# Side-chain replacements in a nanobody against ribosomal protein bL21

The surface that this nanobody covers on large ribosomal subunit protein bL21 is built mainly from β-strands and loops. It offers hydrophobic side chains to bury and polar groups available for hydrogen bonding. All structures and outcomes here are computed rather than measured, and real binding may differ.

Target sequence: MFAIIQTGGKQYRVSEGDVIRVESLQGEAGDKVELKALFVGGEQTVFGEDAGKYTVQAEVVEHGRGKKIYIRKYKSGVQYRRRTGHRQNFTAIKILGIQG

Starting nanobody: QVQLVESGGGPVEAGGSLRLSCAASGRNASSYNMAWFRQAPGKEREFLSVLFIGLGLISIADSVKGRFTMSRDPAKITVYLQMNGLKPEDTAVYYCAAFGITGDYGSGSGGLELDWGQGTQVTVSS

Folding the sequences together gives this model.
């Protein structure tokens, strides 16, 4: 059994036991998170309003940041440090189950 | 915002095959998820299949799995429903639907809204 969720503008196919990195969610490690299913598939097929009866239960594992890309430029004896790098915050969540 | 045109319906004998087409047009049509439904007389609309374009995932309803398949032609922004082994019970109006997902659906601010085509009649004679 799997579900499809959308959070942070991205879709994820999830099953019990998965650990996925999503856009930052609120909560501390150990907190429970419920996400609405768009679709449930595998052993059964459920879409739309019927899939909305299904809840994806998850637990916050950690928050973090992706790798930061630094662009350094220098000209003839002068170093120029650019601080325009962007880190993408993420929340790792563990999928505990899909419940209807 | 998305226009959907179904075609390929009509009469067919039991055991026969039909291929339905749904051409999508409009702003950002290539990014919409697409689905097939049908509605038999006196019954509610029944989900048949879905394409989640961002995941490249196609799934088919259990009731028609093994007989119906869904496919996509990305060059034409067109999805197909191939129907084999047709039975009189498959007689219905077949609808194409498109949906986008606004906001964060799982976090409660987004919504699932379906845009519907006008439908194409499939009539399976015994």
């Amino acid at each position: 059994m799997f579900a499809i969720i959308q959070t942070g503008g991205k879709q994820y196919r999830v099953s019990e036991g998965d650990v996925i990195r999503v856009e930052s969610l609120q909560g501390e490690a150990g907190d429970k998170v419920e996400l609405k299913a768009l679709f449930v598939g595998g052993e059964q097929t459920v879409f739309g309003e019927d899939a909305g009866k299904y809840t994806v239960q998850a637990e916050v594992v950690e928050h973090g940041r992706g790798k930061k890309i630094y662009i350094r430029k220098y000209k003839s004896g002068v170093q120029y440090r650019r601080r325009t790098g962007h880190r993408q915050n993420f929340t790792a969540i563990k999928i505990l189950g899909i419940q209807g | 915002q998305v226009q959907l045109v179904e075609s390929g319906g009509g009469p067919v004998e039991a055991g026969g095959s039909l291929r339905l087409s749904c051409a999508a047009s409009g702003r950002n049509a290539s990014s919409y998820n697409m689905a097939w439904f049908r509605q038999a007389p006196g019954k509610e609309r029944e989900f048949l299949s879905v394409l989640f374009i961002g995941l490249g995932l196609i799934s088919i309803a259990d009731s028609v799995k093994g007989r119906f398949t869904m496919s996509r032609d990305p060059a034409k922004i067109t999805v197909y429903l191939q129907m084999n082994g047709l039975k009189p019970e498959d007689t219905a109006v077949y609808y194409c639907a498109a949906f986008g997902i606004t906001g964060d659906y799982g976090s409660g601010s987004g919504g699932l809204e379906l845009d519907w085509g006008q439908g194409t009649q499939v009539t399976v004679s015994s």

Numbering runs sequentially along each chain and follows no antibody scheme. At the start, the nanobody's CDR2 loop and nearby framework cover target Phe2, Ile4, Phe39 and Phe47, while CDR3 runs past target Gln6. Each mutant is compared with its parent, the best design so far. Residues belong to the binder unless identified as the target's.

## Y105R/G106A

The Y105R/G106A mutant ranks about level with the parent, which is retained. Arg105 keeps the backbone hydrogen bond to target Gln6 but gives up the tyrosine's contacts with target Lys36, Ala37 and Leu38. Ala106 loses the glycine's bond to target Gln6 and only grazes the surface. The contacts do not explain why these losses cost so little.

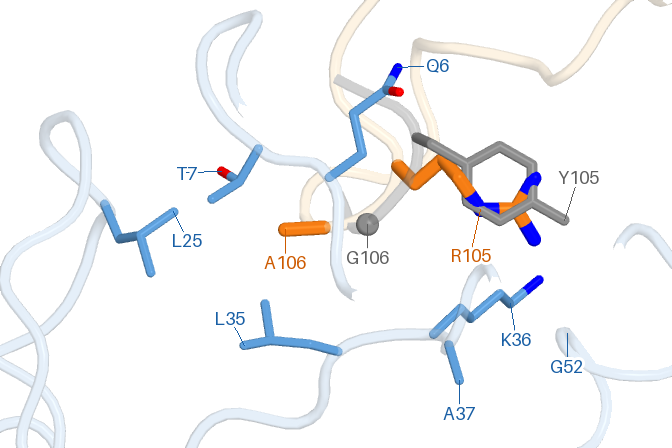
Y105R/G106A near target Gln6, Leu35 and Lys36, with old side chains in gray, new ones in orange and target residues in blue. Each close-up shows one of several predicted models, with close polar atoms joined by dashes; a bond that most other predictions lack is treated as absent in the text.

## F52V/Y105S

F52V/Y105S is predicted to bind far worse. In the parent, Phe52 lies against target Ile4, Gln11, Phe39 and Phe47, and Tyr105 covers target Lys36 through Leu38. With both rings gone, the nanobody cannot be placed reliably. Lost hydrophobic burial is a likely cause, though neither replacement can be blamed separately.

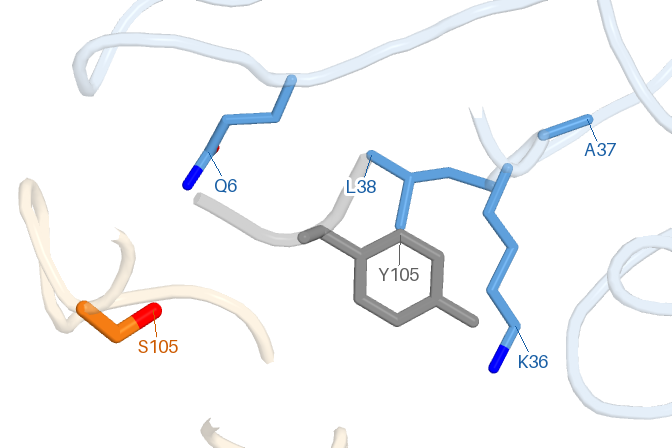
Y105S laid onto the parent's pose, beside target Gln6, Lys36, Ala37 and Leu38.

## I101V

With I101V, the nanobody is expected to be a stronger binder, and this mutant becomes the parent. Valine, one carbon smaller, preserves the isoleucine's contacts with target Gln6 and Gln11 and adds target Gly9 and Lys10. Asp104 also gains a hydrogen bond to target Thr7, suggesting that CDR3 settles more closely against this turn.

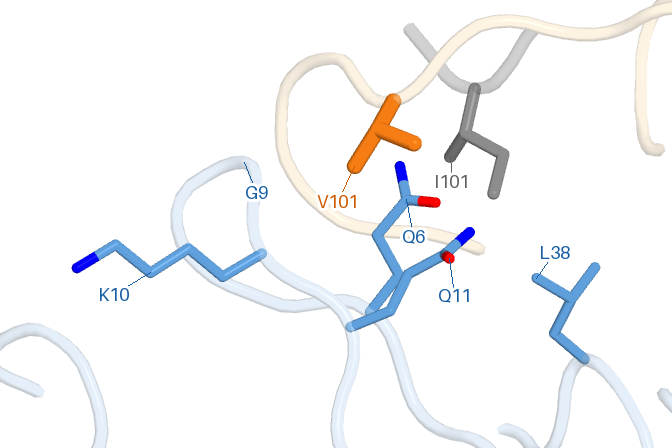
I101V among target Gln6, Gly9, Lys10 and Gln11.

## S59I/G111S/L114G

S59I/G111S/L114G ranks far lower. Residue 59 moves from target Phe39 to target Phe2, while residues 111 and 114 lose their glancing contacts with target Glu49 and Phe47, respectively. The whole nanobody shifts, and its own Phe47 and Val50 part from target Phe47. Disturbing the cover over that ring probably contributes.

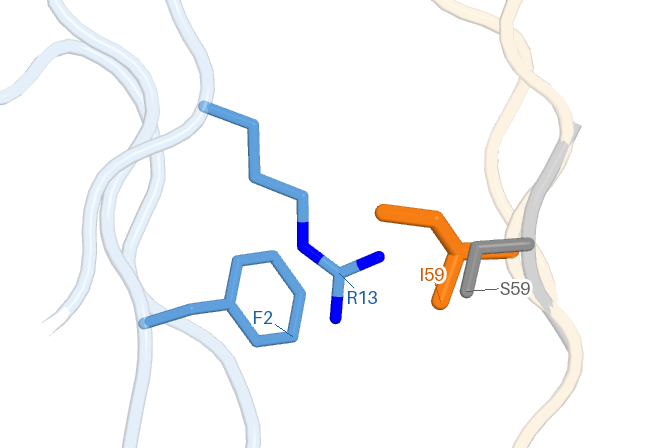
S59I near target Phe2 and Arg13, with the parent laid onto the mutant's pose.

## G103K

The replacement G103K is predicted to destabilize the complex. Lys103 still bonds through its backbone to target Gln6, but the glycine's backbone bond to target Gly9 disappears, as does the bond from Asp104 to target Thr7. In this parent, the loop seems to accommodate a side chain at the expense of hydrogen bonding.

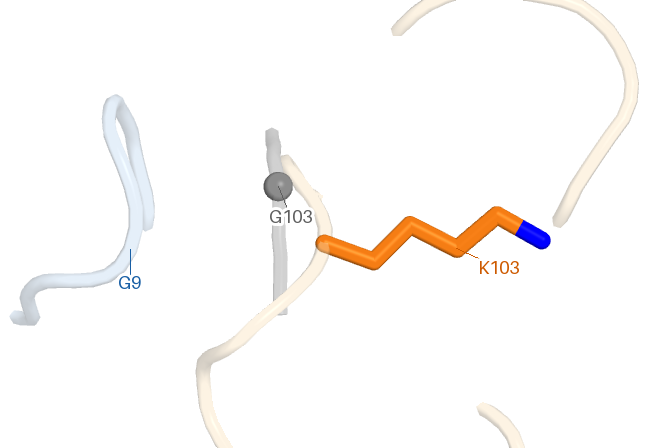
G103K beside target Gly9.

## F52W

F52W is expected to give a weaker binder. Tryptophan retains the phenylalanine's contacts with target Ile4, Leu38, Phe39 and Phe47 but loses target Gln11. Nearby, Val50 leaves target Phe39, and Leu57 leaves target Phe2 and Ile4. The larger ring appears to suit the patch chemically while displacing its neighbors.

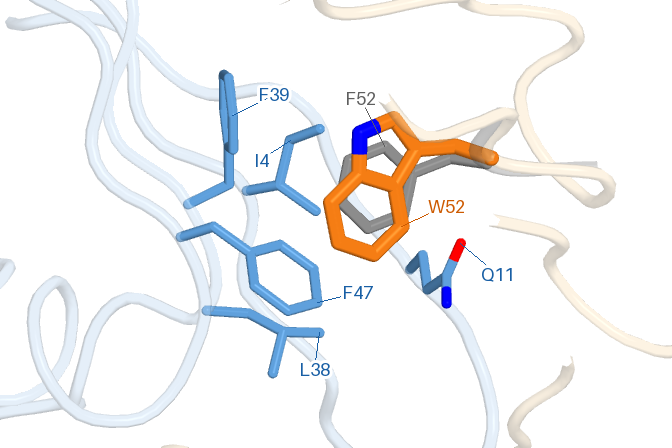
F52W with target Ile4, Leu38, Phe39 and Phe47.

## F52L

The F52L mutant ranks far below the parent. No dependable bound arrangement emerges once the ring between target Ile4, Leu38, Phe39 and Phe47 is replaced. Leucine is hydrophobic too, so the site probably also calls for the breadth and flatness of an aromatic side chain.

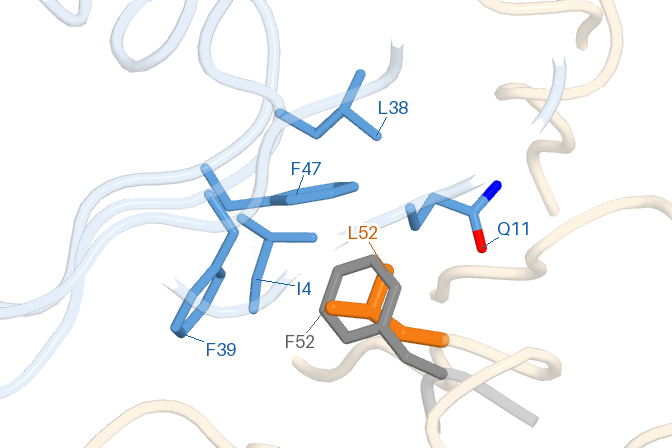
F52L near target Ile4, Gln11, Phe39 and Phe47.

## N33L/T102R

Together, N33L/T102R are predicted to destabilize the complex greatly. In the parent, Asn33 of CDR1 brushes target Gln11, and the Thr102 backbone bonds to target Gln6. The mutant's position is too uncertain to assign contacts. Either replacement might disturb the loops, but the cause is unresolved.

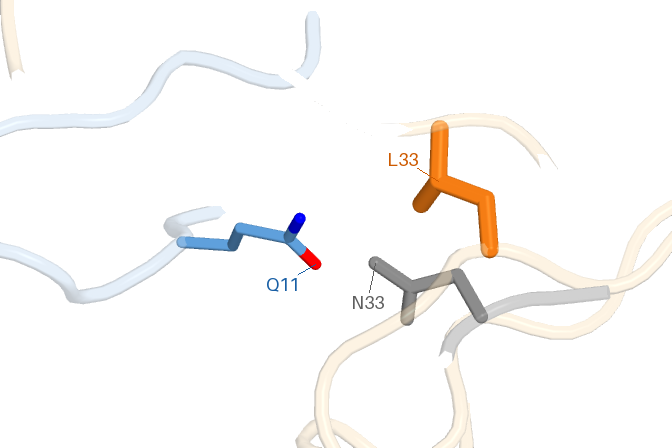
N33L beside target Gln11.

## F52R

F52R is expected to make a much weaker binder, and it leaves the docking uncertain. Arginine would bring a charge into the space that phenylalanine fills among target Ile4, Leu38, Phe39 and Phe47. These nonpolar residues presumably cannot compensate for stripping water from it.

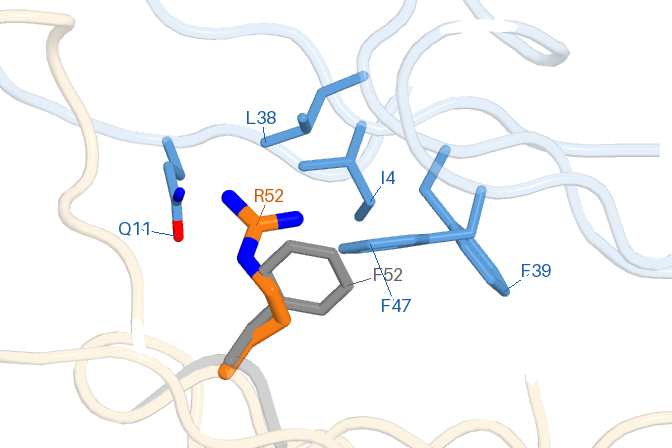
F52R laid onto the parent's pose, among target Ile4, Leu38, Phe39 and Phe47.

## N33P/F52V/G111P

N33P/F52V/G111P is predicted to bind much worse, and no reliable complex is obtained. Asn33 and Gly111 make only marginal contact in the parent, though prolines could distort their loops. Losing the Phe52 ring is a plausible cause, given the single replacements there, but valine's own effect is not isolated.

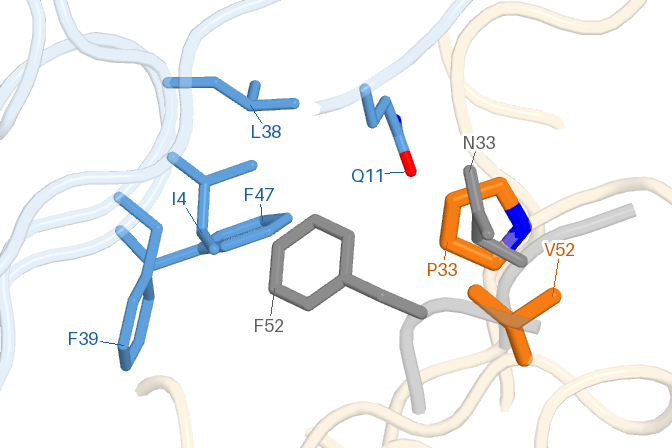
N33P/F52V laid onto the parent's pose, near target Gln11, Phe39 and Phe47.

## S107L/L114Y

S107L/L114Y is predicted to stabilize the complex, and both replacements join I101V in the parent. Ser107 has no lasting contact, whereas leucine reaches target Leu25. Tyr114 rests against target Phe47, which leucine only skims. Gly106 also gains backbone bonds to target Gln6 and Lys36, although Gly103 loses its bond to target Gln6. Added hydrophobic burial and backbone pairing plausibly explain the gain, which belongs to the pair.

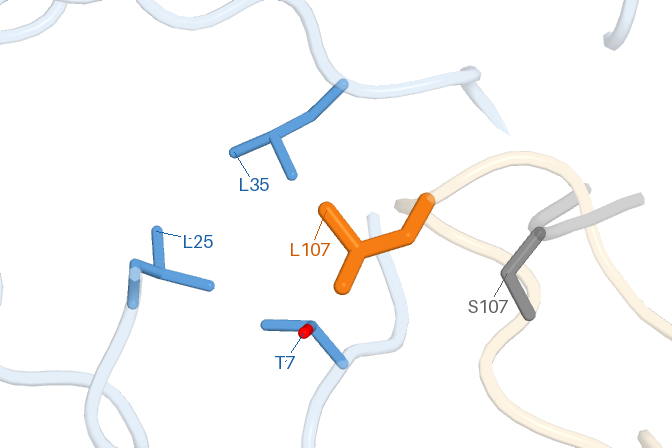
S107L near target Thr7, Leu25 and Leu35.

## V101F

V101F leaves predicted binding essentially unchanged, so valine stays. Phenylalanine keeps the contacts with target Gln6 and Leu38 and reaches target Gln11. Its backbone no longer bonds to target Gln6, while that of Tyr105 now does, and Leu57 loses target Phe2. Gains and losses appear to cancel.

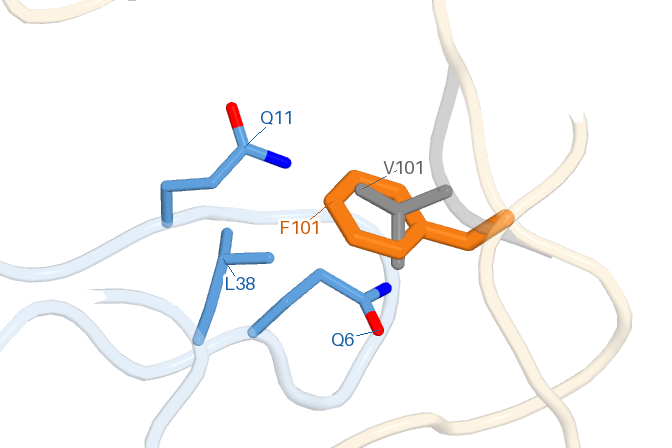
V101F with target Gln6, Gln11 and Leu38.

## G106N/Y114V

The G106N/Y114V mutant ranks far lower. Asn106 touches target Gln6 and Leu35 and keeps the backbone bond to target Lys36, but loses the one to target Gln6. Val114 falls short of target Phe47, which also loses contact with binder Phe47, Val50 and Phe52. Both the opened aromatic cluster and the reduced backbone pairing may contribute.

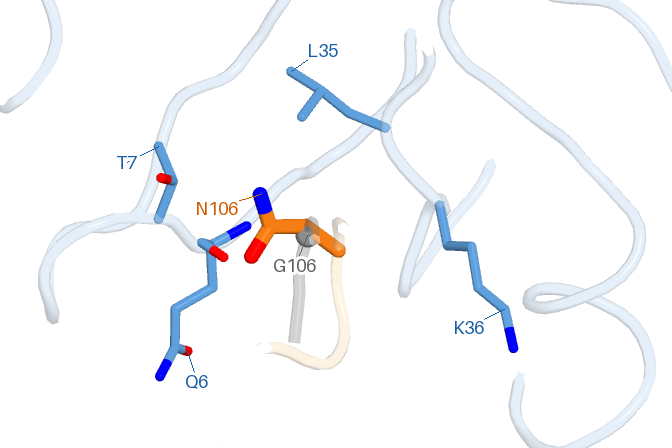
G106N beside target Gln6, Thr7, Leu35 and Lys36.

## G100R/G103K/G106A

G100R/G103K/G106A is predicted to bind better, and all three replacements are carried forward. Where Gly103 has only a faint contact, Lys103 lies along target Gly8 and Gly9 and pairs with their backbone. Ala106 preserves the bonds to target Gln6 and Lys36 and adds a nonpolar contact with target Leu35. Arg100 has no persistent partner on the target.

G103K alone ranks lower in an earlier parent. Its effect may depend on the surrounding loop, or the other replacements may outweigh its cost.

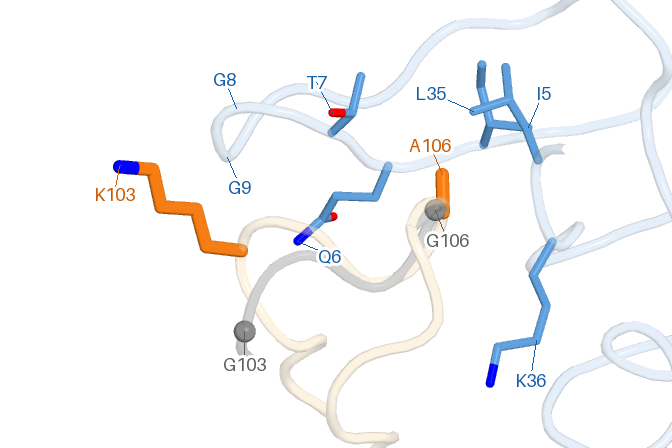
G103K/G106A alongside target Gln6, Gly8, Gly9, Leu35 and Lys36.

## A106G/Y114F

A106G/Y114F is expected to be a weaker binder. Gly106 maintains the backbone bonds but loses target Leu35, while Phe114 meets target Phe47 as tyrosine does. Leu55 gains a contact with target Tyr12. The missing alanine methyl is the more visible explanation, although a role for the tyrosine hydroxyl cannot be excluded.

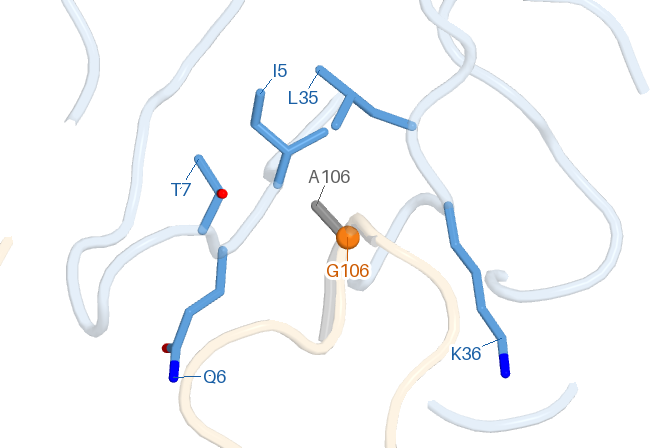
A106G near target Gln6, Leu35 and Lys36.

## S59T/G108R/Y114P

S59T/G108R/Y114P is predicted to destabilize the complex severely. Thr59 touches target Phe39 as serine does, and residue 108 remains at the fringe of target Lys36. Pro114, however, loses the tyrosine's contact with target Phe47. Since proline also constrains the backbone, it is the leading suspect among the three.

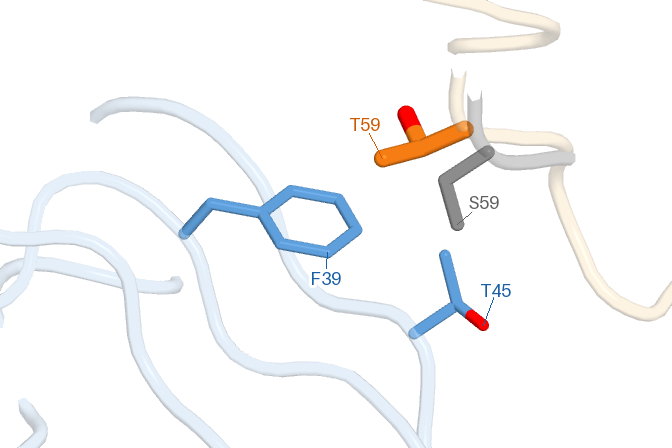
S59T beside target Phe39 and Thr45.

## Y105E

With Y105E, the nanobody is predicted to bind far worse. Glutamate touches target Leu35 in place of target Lys36 and Leu38, and loses the backbone bond to target Gln6. Bonds from Thr102 to target Gln6 and from Lys103 to target Gly8 also disappear. Arginine, tolerated here earlier alongside G106A, keeps its backbone bond, so disrupted loop pairing may matter more than loss of the ring itself.

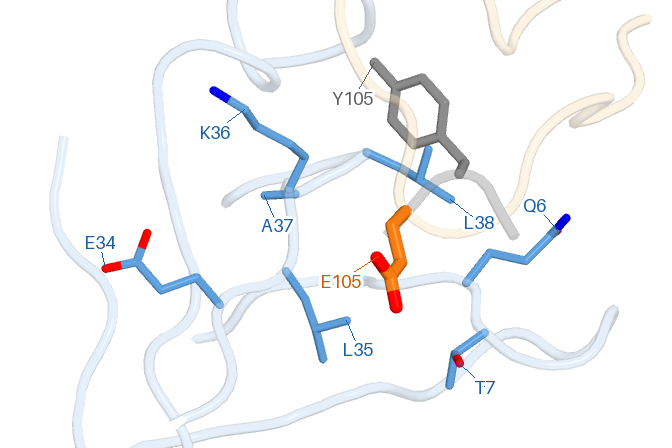
Y105E with target Gln6, Leu35, Lys36 and Leu38.

## L55M/L57N/Y114R

L55M/L57N/Y114R ranks much lower than the parent. Met55 retains target Gln11 but loses target Ile4, and polar Asn57 gives up the leucine's contacts with target Phe2 and Ile4. Arg114 still reaches target Phe47, but binder Phe47, Val50 and Phe52 no longer do. Poorer coverage of both hydrophobic areas probably accounts for the result.

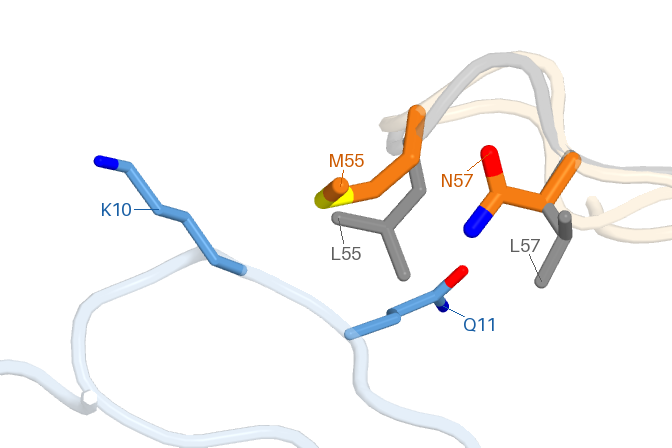
L55M/L57N near target Lys10 and Gln11, with the parent laid onto the mutant's pose.

## G100R/I101V/G103K/G106A/S107L/L114Y

The best design overall carries these six replacements, all in CDR3. It ranks far higher than the starting nanobody, and its interface is predicted with confidence.

Final nanobody: QVQLVESGGGPVEAGGSLRLSCAASGRNASSYNMAWFRQAPGKEREFLSVLFIGLGLISIADSVKGRFTMSRDPAKITVYLQMNGLKPEDTAVYYCAAFRVTKDYALGSGGLEYDWGQGTQVTVSS

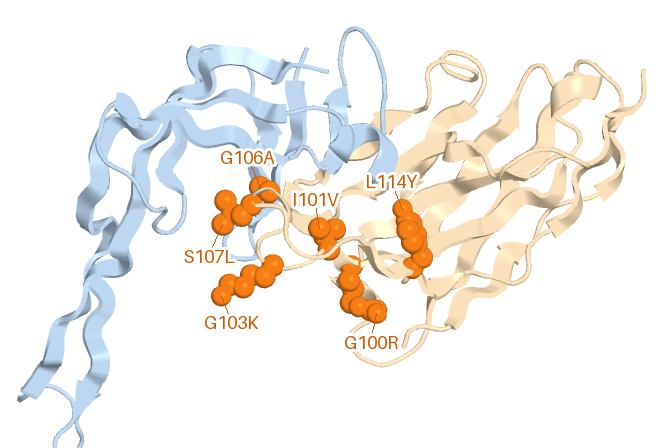
The final complex, with the target in pale blue, the binder in pale orange and side chains that differ from the start as orange spheres.

The predictions favor a binder that covers the target's hydrophobic patch closely. Phenylalanine is the best residue tried at position 52, where it spans target Ile4, Leu38, Phe39 and Phe47. Binder Phe37, Phe47, Val50, Phe99, Leu112 and Tyr114 complete the enclosure of target Phe47, while leucines at 55 and 57 cover target Ile4.

They also favor hydrogen bonding from CDR3 residues 101 to 106, largely through the backbone, to target Gln6 through Gly9 and target Lys36. Valine or phenylalanine suits position 101, and tyrosine suits 105. Alanine at 106, leucine at 107 and tyrosine at 114 add nonpolar contact, though each is supported only in combination. The predictions argue against a larger, aliphatic or charged residue at 52, glutamate at 105, and combinations that uncover target Phe47.